Scientist: The target is a PilZ domain-containing protein from Alphaproteobacteria.

Target sequence: MTTSSVKKGAEKIQSIREGLSYMRAHKRRTVVWPATFYVANFEFSSTLYDISLSGIRIKLPLPLANGTEASVKIRNKVQLKARVVWHAGEFLGLQFIDDADEVRDALGDMATGLY

Starting binder: SLAEQFAFFKSVVEGIKKYEDPEEALKILIKIAKKLFESAKKAGAAKEVREAMKEALREVKDAFKDRYPEVAKEIEKAIKEL

Computed backbone of the complex, before any changes:
Amino acid sequence: MTTSSVKKGAEKIQSIREGLSYMRAHKRRTVVWPATFYVANFEFSSTLYDISLSGIRIKLPLPLANGTEASVKIRNKVQLKARVVWHAGEFLGLQFIDDADEVRDALGDMATGLY
Amino acid sequence: SLAEQFAFFKSVVEGIKKYEDPEEALKILIKIAKKLFESAKKAGAAKEVREAMKEALREVKDAFKDRYPEVAKEIEKAIKEL
């Protein structure tokens, strides 16, 4: 493995860690809400189990690579862009692409108690 | 686009081959394959896409035929329906 390849791998790992740290900094609520996951012009019905201003956890047993860009329509009310940051078993972890203020505004009442 | 859908299908195929317990993911893969084929028919590319999809699904079948013969049987059934 060349020095350039090792450095590129290290930078990708650091970017993932920064994204995960950002997500952990926001208050999460456990919910059971219908959600529609959109990726690559496919549409999947799913259930949202965790929500914060930085991201969500949905039930969808689909082995998507980290960084996969998608969007989620939450409770058939608001659609937000997101990227896959992990998958485990039946679940996908998604990070919102918009910042926390934009997400709060989009969620409206659904953002109650999120900070 | 059809190309984006096909690339996504292929990426899911590669991910499923690595699963320890593929049954739920396979059900979703079959739905993806069927929707991709419908898109290919609308785009006039059905014959070309069908053969490429069958090849990819055979890869999944081969990956699981020894450990999960029931999964391999489900995949073979899906291939025959394309």

All structures and outcomes here are computed predictions rather than measurements.

What do E4->H and F8->Y, in the binder's first helix, do?

Colleague: This candidate is predicted to bind much more weakly. Originally, E4 grazes target A40 and N41, while F8 nestles against target V39, A40, F42 and L64. With both substitutions, the binder cannot be placed reliably.

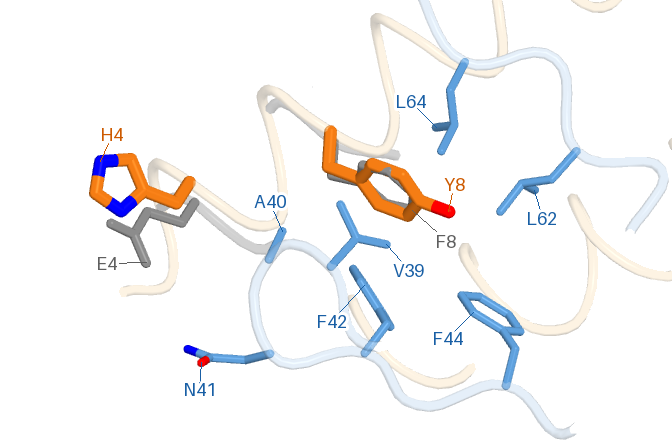
E4->H and F8->Y near target A40, N41 and F42, with old side chains gray, new ones orange and target residues blue. In every panel, a dashed line is a polar contact in that particular model; the text counts only contacts that most of the models share.

Scientist: And F8->Y alone?

Colleague: Predicted binding is again much weaker, with no dependable pose. Tyrosine adds only a hydroxyl, which this greasy patch probably cannot accommodate. The starting binder remains the reference.

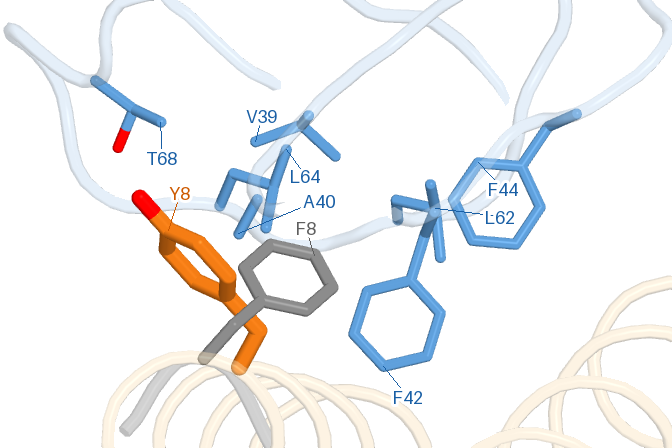
F8->Y beside target V39, F42 and L64.

Scientist: What about E24->K, in the second helix?

Colleague: It is predicted to bind more tightly and becomes the reference. Lysine keeps the contact with target P61 and adds a salt bridge to target E90, whose charge would tend to repel the original glutamate.

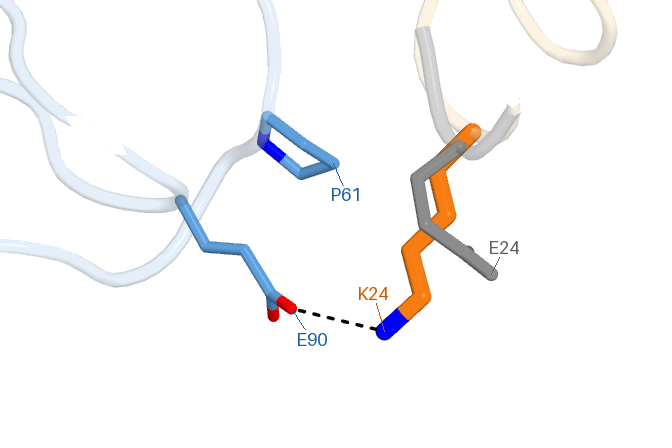
E24->K with target P61 and E90.

Scientist: How does K24->F compare?

Colleague: It is expected to bind much more weakly, so lysine stays. Phenylalanine still touches target P61 but cannot pair with E90. Contacts shift elsewhere too, though the lost salt bridge is the likeliest cause.

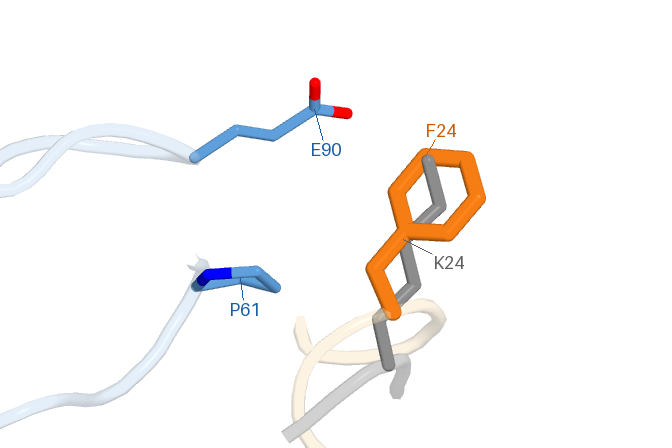
K24->F with target P61 and E90.

Scientist: What happens with Y19->L, in the loop between those helices?

Colleague: Predicted binding tightens, and leucine is carried forward. Both residues rest on target P63, and tyrosine's hydrogen bond to the target's G89 backbone disappears, so the contacts don't explain the gain.

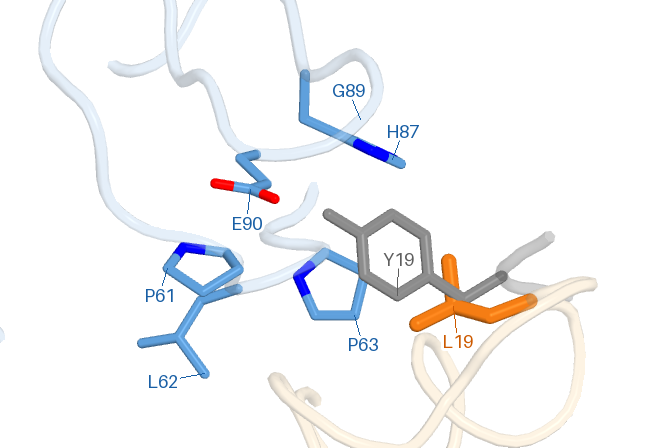
Y19->L near target P63 and G89.

Scientist: And F8->Y on this reference?

Colleague: The candidate is predicted to bind much more weakly here too. Phenylalanine's target partners now include F44, whereas tyrosine again leaves the binder's position uncertain. The substitutions gathered so far don't rescue it.

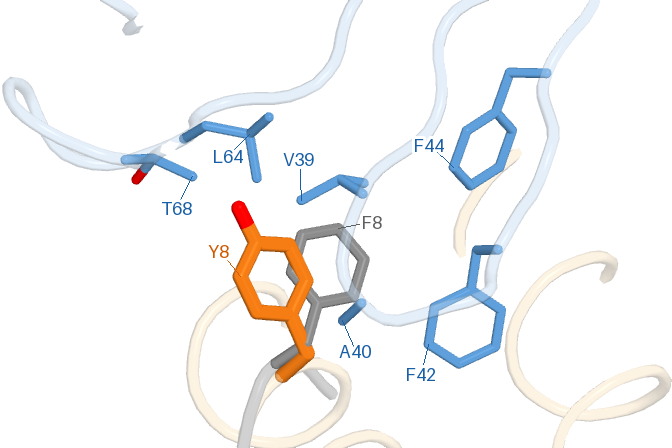
F8->Y among target V39, F42, F44 and L64.

Scientist: What do S11->N and G15->Q do in the first helix?

Colleague: Together they give a new reference, predicted to bind more tightly. Serine has no lasting contact, and glycine only brushes target P63. N11 lies against target L64 and hydrogen-bonds to T68 and the A65 backbone. Q15 covers target P63 through A65 and hydrogen-bonds to H87. The longer amides apparently reach polar partners bordering the hydrophobic patch, though neither can take sole credit.

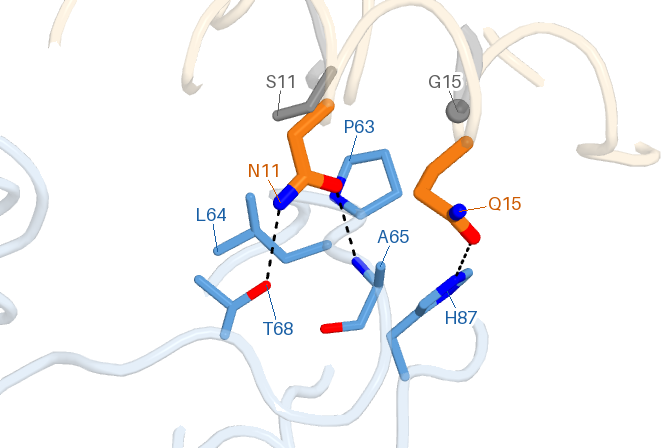
S11->N and G15->Q with target L64, A65, T68 and H87.

Scientist: How about I28->L with K35->T, in the second helix?

Colleague: The pair is predicted to bind more weakly and is dropped. Leucine keeps isoleucine's contacts with target F44, P61 and L62 and adds L60, while threonine, like lysine, meets target F42. However, binder F8 and N11 lose some packing, which may account for the decline.

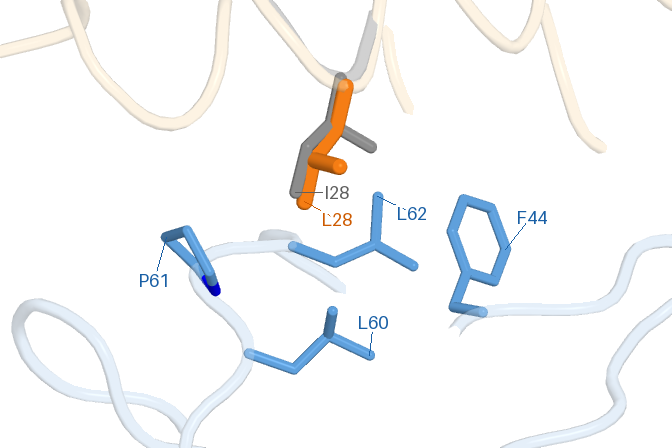
I28->L with target F44, L60, P61 and L62.

Scientist: And I32->Y, in the same helix?

Colleague: Modelled binding is much weaker. Isoleucine sits against target F42 and F44, but with tyrosine no trustworthy arrangement emerges. Its bulk or its hydroxyl may fit poorly against those rings.

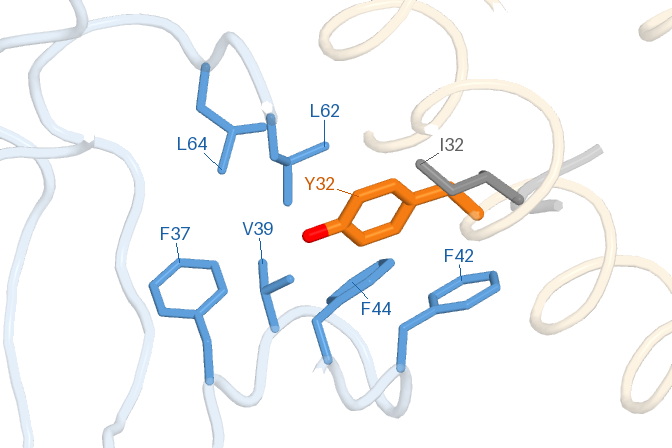
I32->Y, overlaid on the reference pose, near target F42 and F44.

Scientist: What about Q15->L in the first helix with A25->M in the second?

Colleague: This candidate is expected to bind more weakly. Methionine extends alanine's contact with target P63 to P61 and G89. Leucine, though, loses target A65 and the hydrogen bond to H87, and binder N11 loses its hydrogen bonds too. Extra hydrophobic contact seemingly fails to replace that polar network.

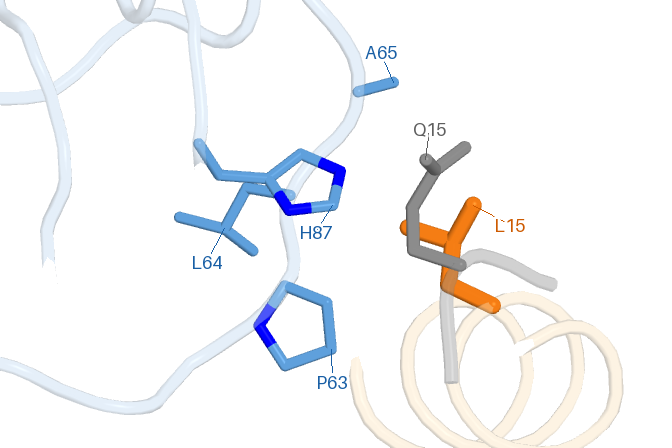
Q15->L beside target P63, L64, A65 and H87.

Scientist: What does E4->A do, early in the first helix?

Colleague: Predicted binding is essentially unchanged, so the reference stands. Either residue merely skims target A40, suggesting the glutamate contributes little.

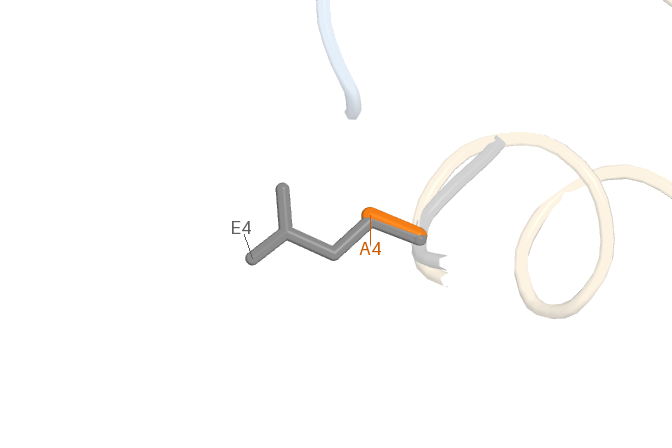
E4->A, with no target residue near enough to draw.

Scientist: And Q15->H with I28->Q, one in each helix?

Colleague: That combination is predicted to bind much more weakly. Histidine keeps target P63 and A65 but loses L64 and the H87 hydrogen bond. Q28 retains only target P61, giving up F44 and L62, plausibly because an amide suits those oily side chains poorly. Binder K31 gains contacts while F8 and N11 lose some, and the blame cannot be apportioned.

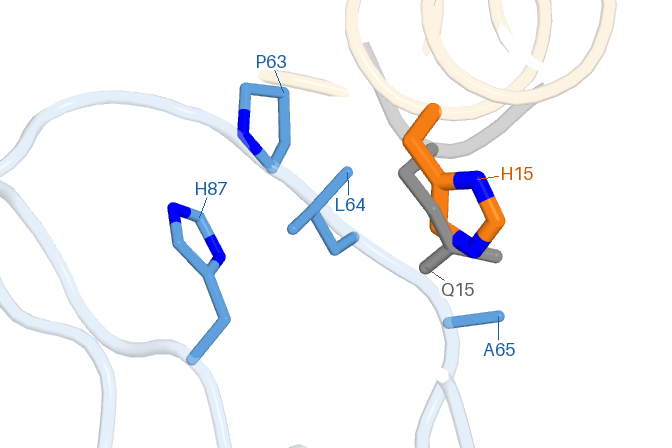
Q15->H beside target P63, L64, A65 and H87.

Scientist: How do Q5->N in the first helix and L19->V in the loop fare?

Colleague: The candidate is predicted to bind more tightly and takes over as the reference. Asparagine keeps glutamine's contact with target F42 and hydrogen-bonds to both the side chain and backbone of target N41. Valine, like leucine, rests on target P63. Binder S1 also gains a backbone hydrogen bond to N41, and binder I16 regains P63. The shorter amide may fit N41 better, but its effect isn't isolated.

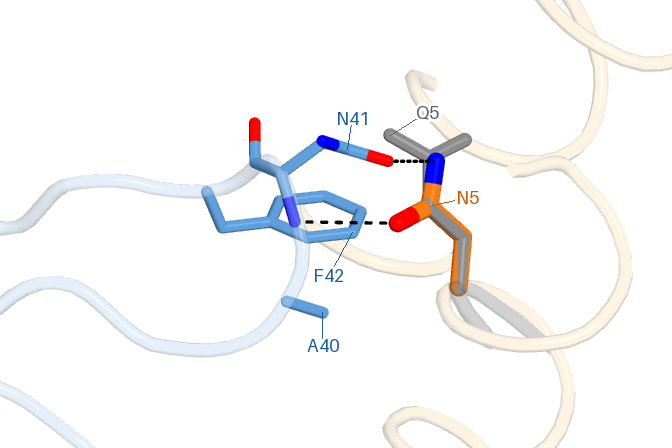
Q5->N with target A40, N41 and F42.

Scientist: What about V12->S in the first helix and L36->A in the second?

Colleague: Expected binding weakens sharply. Valine presses on target L62 and P63, whereas serine holds no stable contact, and binder N5 and F8 lose interactions as well. Position 36 hardly reaches target F42 either way. Lost hydrophobic packing at 12 is a plausible cause, although alanine could also loosen the binder's own fold.

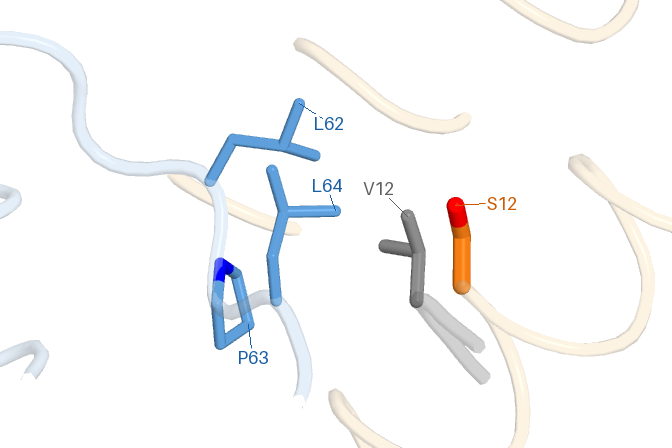
V12->S near target L62, P63 and L64.

Scientist: And N11->D with V12->I, neighbours in the first helix?

Colleague: This one is predicted to bind much more weakly. Aspartate loses asparagine's hold on target L64, A65 and T68, perhaps because its charged side chain cannot donate hydrogen bonds. Isoleucine keeps target L62 but trades P63 for L64, and binder S1, N5 and F8 lose interactions. Either substitution could be responsible.

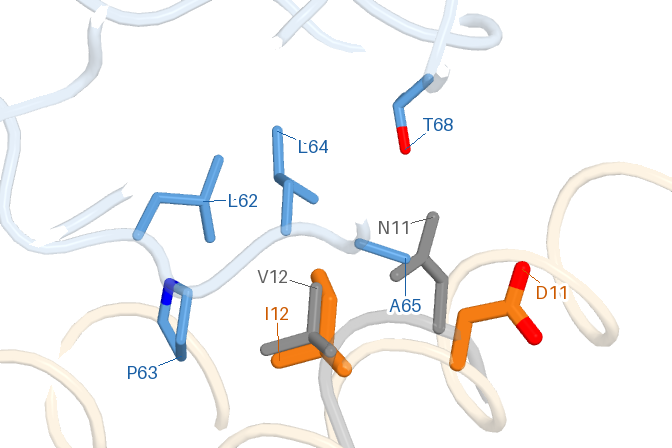
N11->D and V12->I with target L62, L64, A65 and T68.

Scientist: What does I28->L do alone?

Colleague: It is predicted to bind about as tightly, so isoleucine stays. Both touch target F44 and P61, with leucine adding L62. This points to K35->T as the liability in the earlier pair, though the reference has since changed.

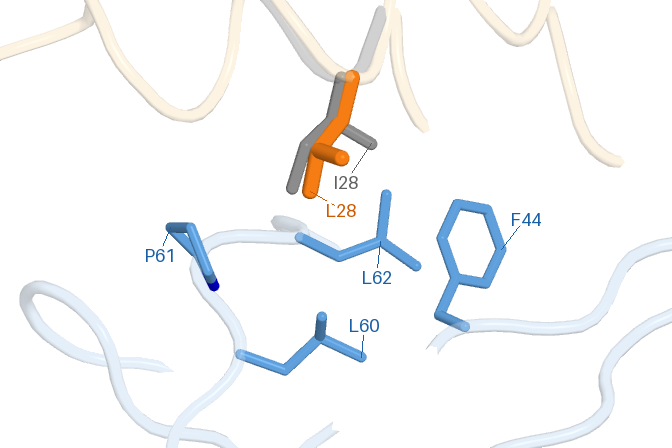
I28->L near target F44, P61 and L62.

Scientist: How about V12->Y together with K24->F?

Colleague: The prediction is much weaker binding. Tyrosine keeps target P63 but trades L62 for L64, possibly being too large for valine's place. Phenylalanine again removes the salt bridge to target E90, and contacts with target N41 dwindle. Since K24->F is costly alone, tyrosine's share is unclear.

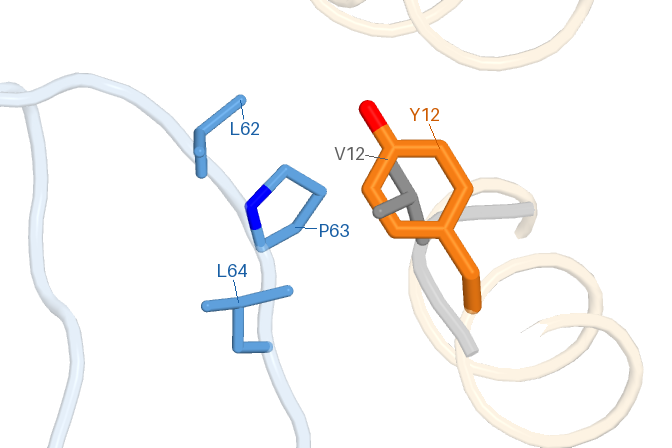
V12->Y near target L62, P63 and L64.

Scientist: And I28->F?

Colleague: Modelled binding is about the same, and the reference is kept. The ring preserves contact with target F44 and P61 and adds L60, so this position seems to accept several hydrophobic shapes.

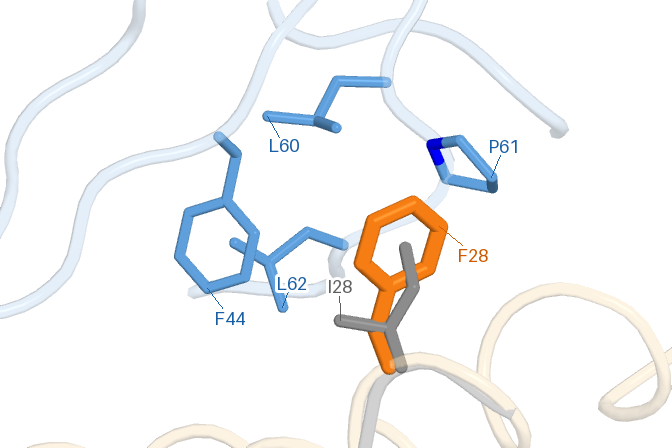
I28->F with target F44, L60 and P61.

Scientist: What do S1->D, at the binder's tip, and E4->R do?

Colleague: They leave predicted binding roughly level and aren't adopted. Position 1 loses its backbone hydrogen bond to target N41. Arginine leans on target A40 and hydrogen-bonds to N41, both of which glutamate only grazes. The loss and gain may cancel.

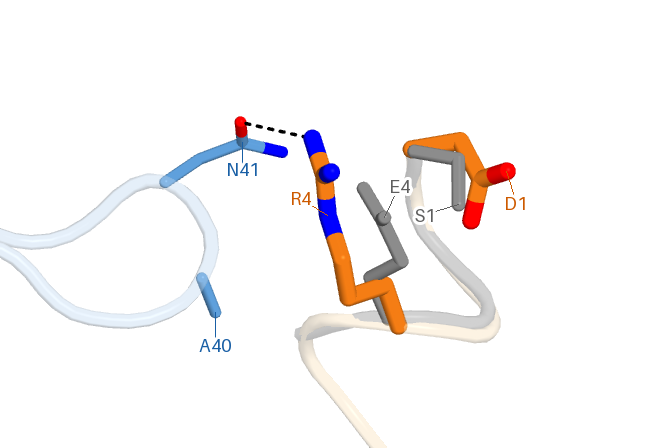
S1->D and E4->R beside target A40 and N41.

Scientist: Which design is best overall?

Colleague: The one carrying Q5->N, S11->N, G15->Q, Y19->V and E24->K. It is predicted to bind much more tightly than the starting binder, with a confidently modelled interface.

Its sequence: SLAENFAFFKNVVEQIKKVEDPEKALKILIKIAKKLFESAKKAGAAKEVREAMKEALREVKDAFKDRYPEVAKEIEKAIKEL

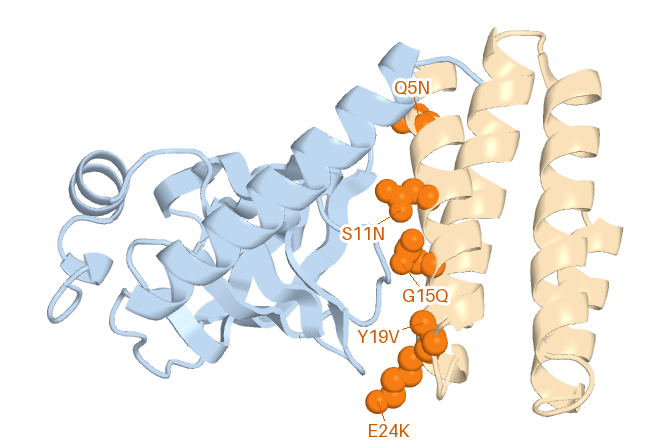
The final complex, with the target pale blue, the binder pale orange and side chains differing from the start as orange spheres.

Scientist: So what does this target want from a binder?

Colleague: The predictions favor a hydrophobic center, with binder F8, V12, I28 and I32 covering target F42, F44 and P61 through L64. Position 28 also accepts leucine or phenylalanine, and loop position 19 does well with an aliphatic residue against target P63.

Around that center, they favor matched polar partners: amides at binder 5 for target N41, at 11 for target A65 and T68, and at 15 for target H87, plus lysine at 24 for target E90. Binder K35 is probably worth keeping, while position 4 looks permissive.

They argue against tyrosine at 8 or 32 and against trading the salt bridge at 24 for an aromatic ring. Less certainly, because those substitutions come in pairs, they also disfavor polar residues at 12 or 28 and replacing the amides at 11 and 15.